Side-chain swaps in an antibody Fv directed at Rpb6

Rpb6 is a small subunit shared by the eukaryotic nuclear RNA polymerases. The site considered here combines one face of a helix with neighboring strands and the loop that joins them.

The target sequence is: MTKYEKARILGTRALQISMNAPVLVDLEGETDPLQIAIKELREKKIPLVVRRFMPDGWYEDWTCEELLQ

The starting binder is an antibody Fv: VH: QVQLQQSGPRLVRPSQTLSLTCAISGDSVSSSEAFWSWIRQSPSRGLEWLGRTYYGDSWYNDYAVSVKSRITVNPDTSRNQFTLQLNSVTPEDTALYYCARFDYIQIIAPGFYKDYWGQGTLVTVSS VL: QSALTQPASVSGSPGQSITISCTGTSSDARAWDVVNWYQQHPDKAPKVLLYEVSFRPSGVSSRFSGSKSGNTASLTISGLQAEDQADYHCSSLAEKGELVFGGGTKLTVL

Predicted starting complex, target first:
Amino acid sequence: MTKYEKARILGTRALQISMNAPVLVDLEGETDPLQIAIKELREKKIPLVVRRFMPDGWYEDWTCEELLQ
Amino acid sequence: QVQLQQSGPRLVRPSQTLSLTCAISGDSVSSSEAFWSWIRQSPSRGLEWLGRTYYGDSWYNDYAVSVKSRITVNPDTSRNQFTLQLNSVTPEDTALYYCARFDYIQIIAPGFYKDYWGQGTLVTVSS
Amino acid sequence: QSALTQPASVSGSPGQSITISCTGTSSDARAWDVVNWYQQHPDKAPKVLLYEVSFRPSGVSSRFSGSKSGNTASLTISGLQAEDQADYHCSSLAEKGELVFGGGTKLTVL
């Protein structure tokens, strides 16, 4: 997972959480959407897919879990 | 908010070059998050994607096979616009031409995609 | 690379559900994960209604839903309203980043 992909994943997930998406980890008192998203990323719970465009004009789709391996 | 404003001639003679400009406000043509595209629409063929330009680690272009030999799409970073050139036009190139911004989808998630279209330019190719 | 086939027209009464099909011949499964739907009112540019088969942009009503099966994507409009009267276009990805549109479907609300 690149630094750019990580930033985009965390930003997207934080926005979803701020719009009342179900949180997929125990909050343990945390209310900040970005910190919640960071915890979700550490626990491999983020339900987003990263699209990597290829030179041939097609793409590969990767789950966040796949990119953390 | 992103807005796209088109300009260019509305009548072009056969065999000449059709040239259109799309001026961008509210975003940069060099944004790594956008495909800057040209689409045309005619009653007989409906919507046709013509091509795009976009910035990744450098500038890239993709063109529809049907027009690839005749088309050029160029960014202009100094004027924050992009252009269409279509060479050797025939009456079959008569159409309503749109420029559009499509999201470069890097994260697949509900609610995070938006497109922006210019106002359209009806171009007639006739003697 | 094949054209996408849509019915030329469909109609329905207010409150009904209608479905618009989009059929192609691509053997590449990736083409069927990137079907978009566009709504176009008279004298207006198209705008995205659904992307990636079934996702709605912010501000698009949940009355619009999408699905796919085999080489066919479907747009379903439930609770049909007068303002849904428009043209609907599907699109998909082809080789070299080429975007391919269907022929369009005119929806009439009776």

All structures here are predicted, and every change in binding is a computed judgment of them, not a measurement. Numbering is sequential along each chain. Binder residues are marked heavy-chain or light-chain, and all others belong to the target. Each trial is compared with the template, the best design so far.

The first trial is heavy-chain p.Tyr104Arg, in CDR-H3, where the tyrosine lies against target Phe53. Predicted affinity increases, and the variant becomes the template. The arginine hydrogen-bonds to the Phe53 backbone, including through its own main chain, and heavy-chain Ile105 meets target Glu5. Backbone pairing probably suits this spot better than ring packing does.

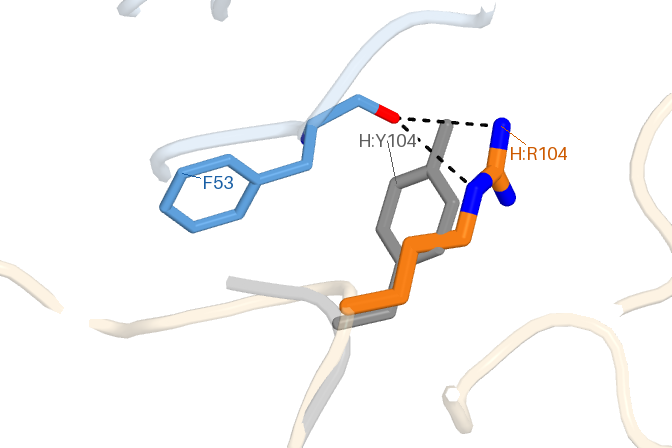
Heavy-chain p.Tyr104Arg beside target Phe53, with the old binder laid onto the new pose, the old side chain gray, the new one orange and the target blue. These views use one predicted model apiece and draw its polar contacts as dashes; some don't hold up in repeat predictions, and the text doesn't count them.

Heavy-chain p.Arg101Ile replaces a CDR-H3 arginine that only grazes target Tyr4. The variant ranks worse. Isoleucine finds no lasting contact, and heavy-chain Arg104 and Phe112 lose hydrogen bonds to target Phe53 and Arg8, respectively. The original arginine may support the loop's shape.

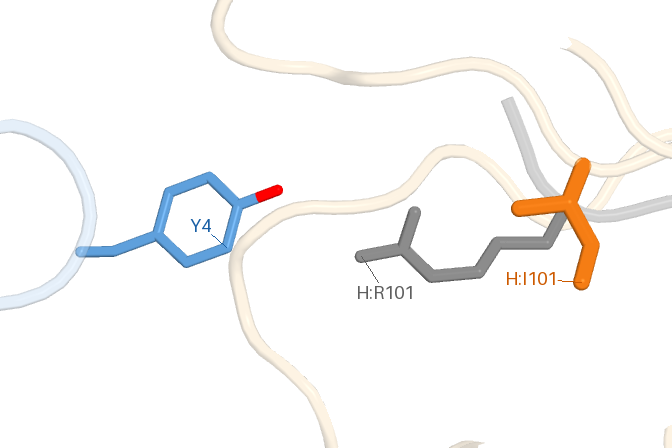
Heavy-chain p.Arg101Ile near target Tyr4.

In CDR-L3, light-chain p.Glu98Tyr alters a glutamate with no stable hold on the target. The predicted effect is negative. Tyrosine makes no steady contact either, while light-chain Ala31 parts from target Trp58 and heavy-chain Phe112 loses its bond to target Arg8. The cost appears indirect.

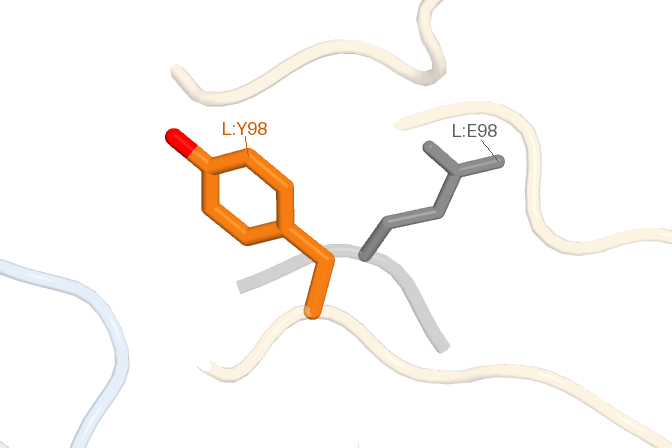
Light-chain p.Glu98Tyr, with no target residue close enough to draw.

The next trial pairs heavy-chain p.Phe35Leu and p.Tyr113Phe. The CDR-H1 phenylalanine rests on target Phe53, and the CDR-H3 tyrosine brushes Arg8. The pair comes out behind in the prediction. Leucine falls out of contact and the new phenylalanine still brushes Arg8, but heavy-chain Phe112 again loses its hydrogen bond. Lost aromatic packing is a plausible cause, though the swaps cannot be separated.

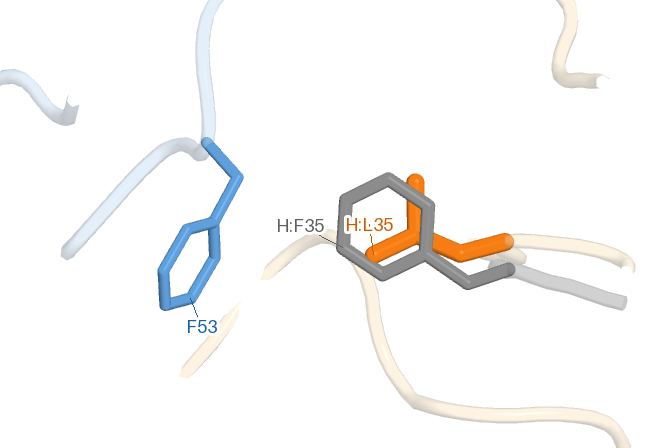
Heavy-chain p.Phe35Leu beside target Phe53.

Light-chain p.Arg30Ile changes a CDR-L1 arginine that lies along target Trp58 and Tyr59, with a backbone hydrogen bond to the latter. Predicted affinity decreases. Isoleucine keeps none of these contacts, and light-chain Asp28, Ala31 and Leu93 also lose their packing against target Trp58. The long arginine probably helps seat the light chain on this aromatic patch.

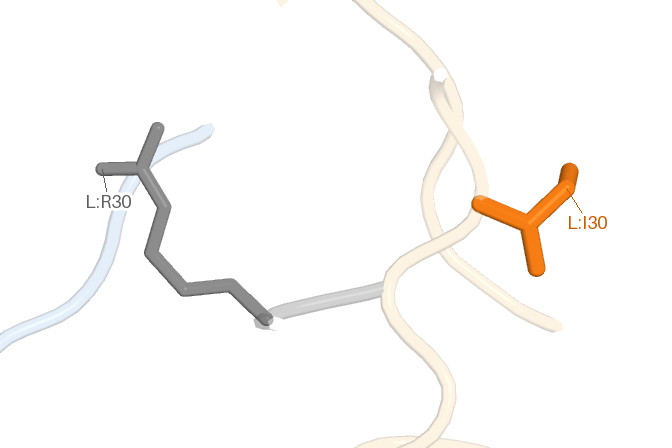
Light-chain p.Arg30Ile, with the old binder laid onto the new pose and no target residue near enough to show.

Heavy-chain p.Asp57Gly removes a CDR-H2 side chain that has no regular partner on the target. The prediction is essentially unchanged, and the template stays. Glycine also sits clear of the target, so the position seems to matter little.

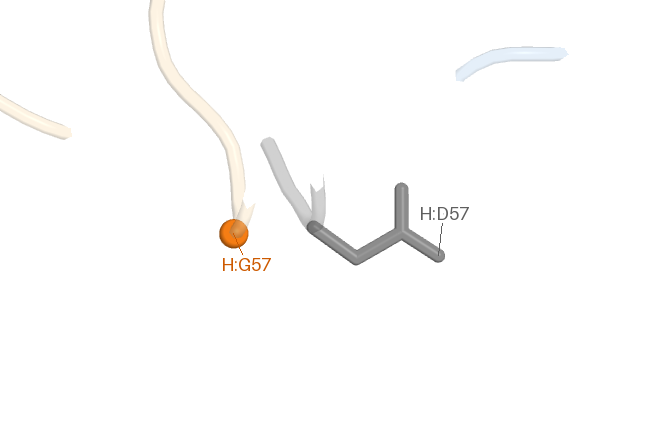
Heavy-chain p.Asp57Gly, with no target residue in drawing range.

Heavy-chain p.Asp57Gly is then combined with heavy-chain p.Ile108Leu. The CDR-H3 isoleucine pairs backbones with target Val49 and packs against Val49 and Arg51. Predicted affinity increases greatly, and both swaps enter the template. Leucine keeps the same contacts. Nearby, heavy-chain Asp103 gains a hydrogen bond to target Tyr4 and heavy-chain Ile105 settles against target Arg8 and Val50, although heavy-chain Arg104 and Ile105 each give up a hydrogen bond. Since the glycine alone is neutral, leucine is the likely source of the gain, perhaps because its branching lets the loop fit more closely.

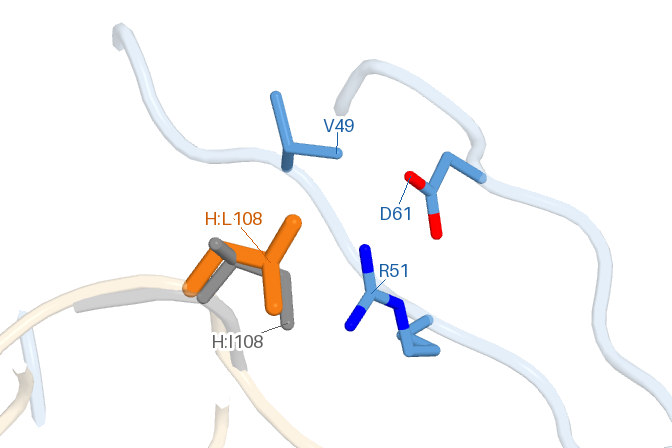
Heavy-chain p.Ile108Leu with target Val49, Arg51 and Asp61.

Light-chain p.Gly97Glu adds a side chain where CDR-L3 skims target Asp56 and Gly57. The swap is expected to hurt. Glutamate makes only glancing contact with these residues and Pro55. The loop may need glycine's small size or flexibility, and an acid near Asp56 could add repulsion.

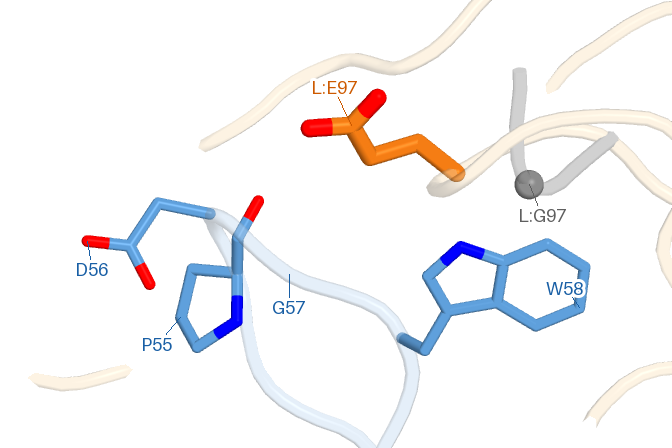
Light-chain p.Gly97Glu with target Pro55, Asp56, Gly57 and Trp58.

Heavy-chain p.Leu108Lys and p.Ala109Glu are tried together. The leucine lies on target Val49 and Arg51, while the alanine lightly touches Thr12, Gln16 and Leu48. This variant ranks far worse. Lysine retains the backbone pairing and packing and forms a salt bridge with Asp61, but brings its charge close to Arg51. Glutamate hydrogen-bonds to Gln16 and presses on Thr12 and Leu48. Repulsion and the cost of burying charges probably outweigh the new bonds, with neither swap singled out.

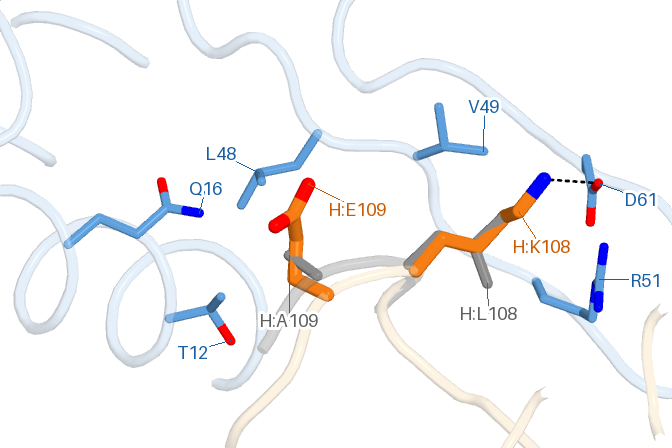
Heavy-chain p.Leu108Lys and p.Ala109Glu among target Thr12, Gln16, Leu48, Val49, Arg51 and Asp61.

Light-chain p.Gly97Tyr places a ring at the glycine that skirts target Asp56 and Gly57. It comes out behind in the prediction. Tyrosine does pack against both residues, so the contacts alone do not explain the result. Since glutamate also ranks lower, a backbone preference for glycine is a reasonable inference.

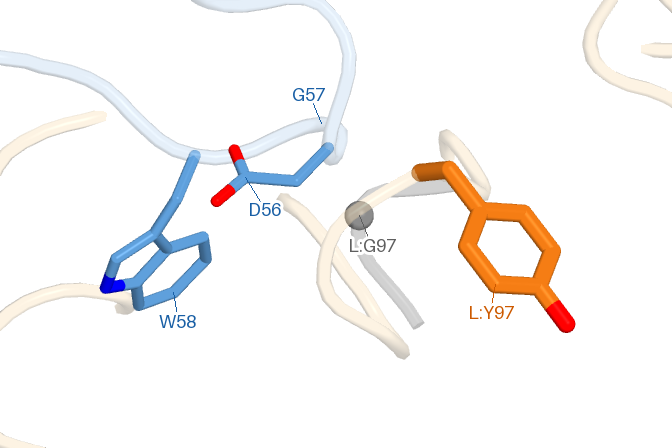
Light-chain p.Gly97Tyr with target Asp56, Gly57 and Trp58.

Light-chain p.Ala31Val enlarges a CDR-L1 residue resting on target Trp58. The variant ranks about level with the template and is not kept. Valine holds the same contact, and light-chain Asp33 gains a hydrogen bond to target Tyr59, while some packing on Phe53 and Pro55 disappears. These changes may cancel.

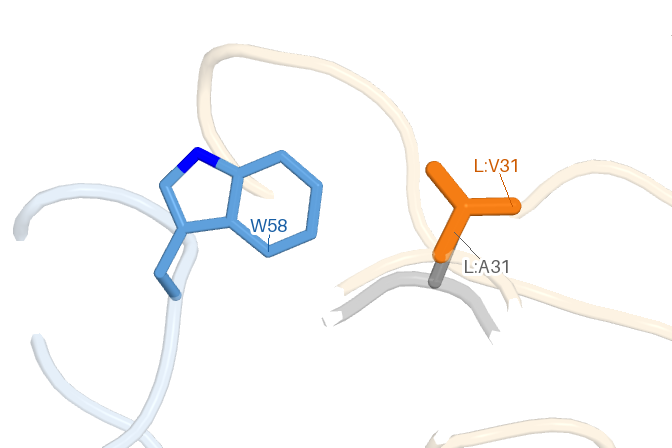
Light-chain p.Ala31Val beside target Trp58.

In CDR-H1, heavy-chain p.Glu33Phe replaces a glutamate that leans on target Tyr4. Predicted affinity decreases. Phenylalanine also meets Tyr4, but heavy-chain Ile105 loses its packing with target Arg8 and Val50. The ring may unsettle CDR-H3, even though heavy-chain Arg104 regains a hydrogen bond.

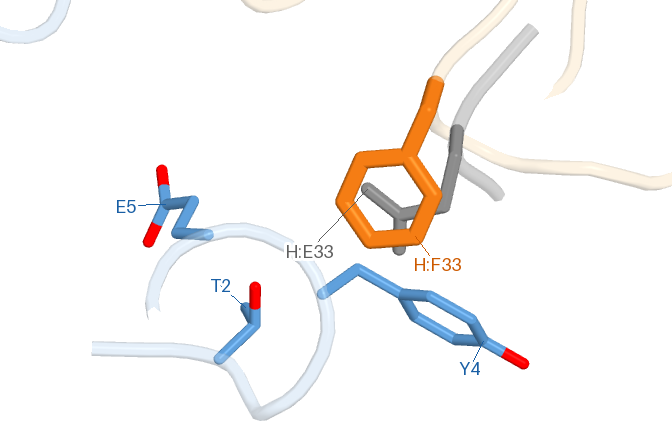
Heavy-chain p.Glu33Phe with target Thr2, Tyr4 and Glu5.

Light-chain p.Leu93Lys exchanges a CDR-L3 leucine in contact with target Trp58. The predicted effect is strongly negative. Lysine lies against Phe53 instead and forms no salt bridge. An unpaired charge is probably costly among these aromatic rings.

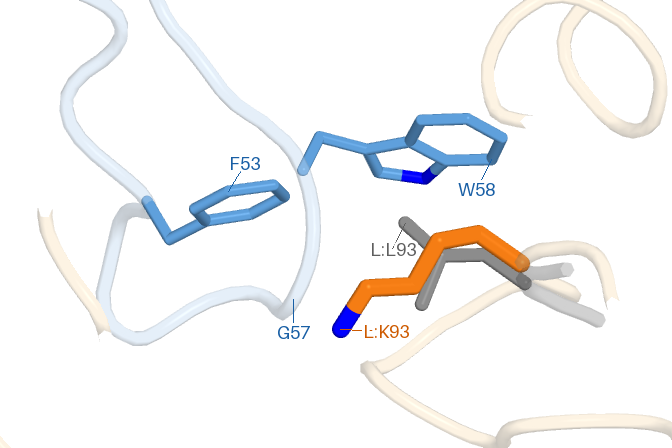
Light-chain p.Leu93Lys with target Phe53, Gly57 and Trp58.

Another trial joins heavy-chain p.Phe35Ile with light-chain p.Ser58Gly. The phenylalanine touches target Phe53, and the CDR-L2 serine has no steady target partner. Together the swaps are expected to hurt. Isoleucine still reaches Phe53, and glycine stays out of contact. An aliphatic group may be a poor substitute for the ring, as the earlier leucine variant also suggests, but neither trial isolates that change.

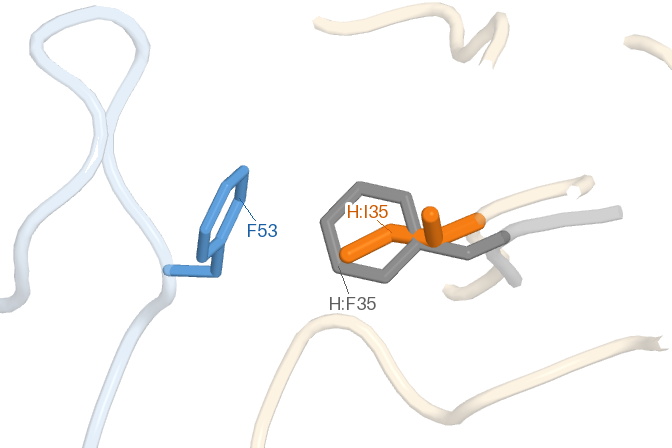
Heavy-chain p.Phe35Ile beside target Phe53.

Heavy-chain p.Arg104Gly removes the side chain from a residue that pairs its backbone with target Phe53. The variant comes out ahead in the prediction and becomes the template. Glycine preserves the pairing, and heavy-chain Asp103 now packs against target Tyr4, although some contacts with Phe53 and Pro55 are lost. The order of glycine over arginine over tyrosine suggests that the main chain does the work here and that bulk hinders it.

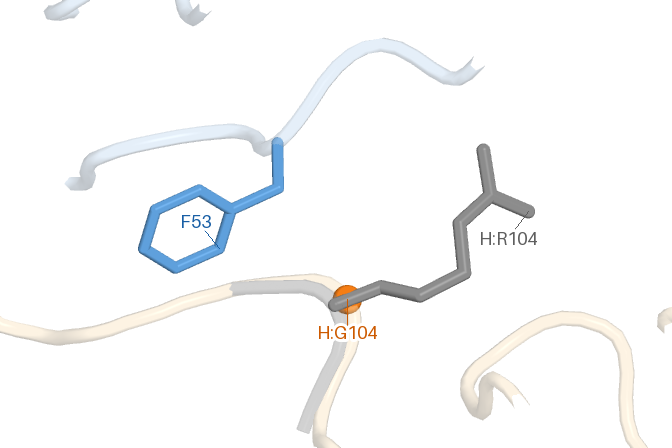
Heavy-chain p.Arg104Gly beside target Phe53.

Heavy-chain p.Phe112His alters a CDR-H3 residue that covers Gly11, Thr12 and Leu15 on the target helix and has a backbone hydrogen bond to Arg8. Predicted affinity decreases sharply. Histidine keeps only a faint touch on Leu15. Its smaller, more polar ring is probably a poor match for this largely nonpolar surface.

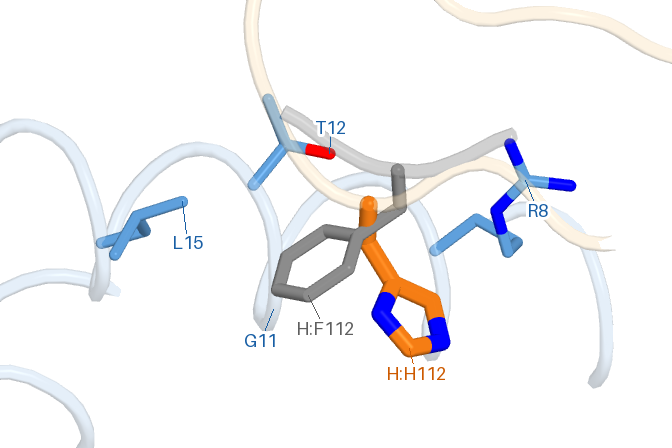
Heavy-chain p.Phe112His with target Arg8, Gly11, Thr12 and Leu15.

The best design overall carries heavy-chain p.Asp57Gly, p.Tyr104Gly and p.Ile108Leu, with the light chain unchanged. It ranks far better than the start, and its interface is predicted with confidence.

Its sequence is: VH: QVQLQQSGPRLVRPSQTLSLTCAISGDSVSSSEAFWSWIRQSPSRGLEWLGRTYYGGSWYNDYAVSVKSRITVNPDTSRNQFTLQLNSVTPEDTALYYCARFDGIQILAPGFYKDYWGQGTLVTVSS VL: QSALTQPASVSGSPGQSITISCTGTSSDARAWDVVNWYQQHPDKAPKVLLYEVSFRPSGVSSRFSGSKSGNTASLTISGLQAEDQADYHCSSLAEKGELVFGGGTKLTVL

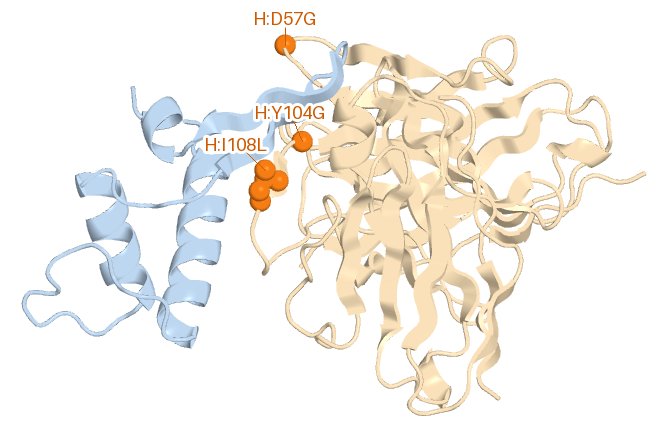
The whole final complex, with the target pale blue, the binder pale orange and the side chains that differ from the start as orange spheres.

Against Rpb6, the predictions favor a CDR-H3 that pairs with the target strand while laying nonpolar side chains on the helix. Heavy-chain Gly104, Gln106 and Leu108 bond backbone to backbone with target Phe53, Arg51 and Val49. Of the residues tried, glycine does best at the first of these binder positions and leucine at the last. Heavy-chain Ile105 and Ile107 span helix and strand, and heavy-chain Asp103 forms a salt bridge with target Arg8, though no trial varies them. Heavy-chain position 112 is much better served by phenylalanine than by histidine.

Around the target's aromatic patch of Phe53, Trp58 and Tyr59, the predictions favor the long light-chain Arg30, the nonpolar light-chain Leu93 and, less certainly, the ring of heavy-chain Phe35. They also favor keeping heavy-chain Glu33 and Arg101 and light-chain Gly97 and Glu98, despite their modest or absent contacts. They weigh against bulk where glycine serves, and most heavily against charged or polar groups at nonpolar contacts, even when the variant gains a salt bridge or hydrogen bond.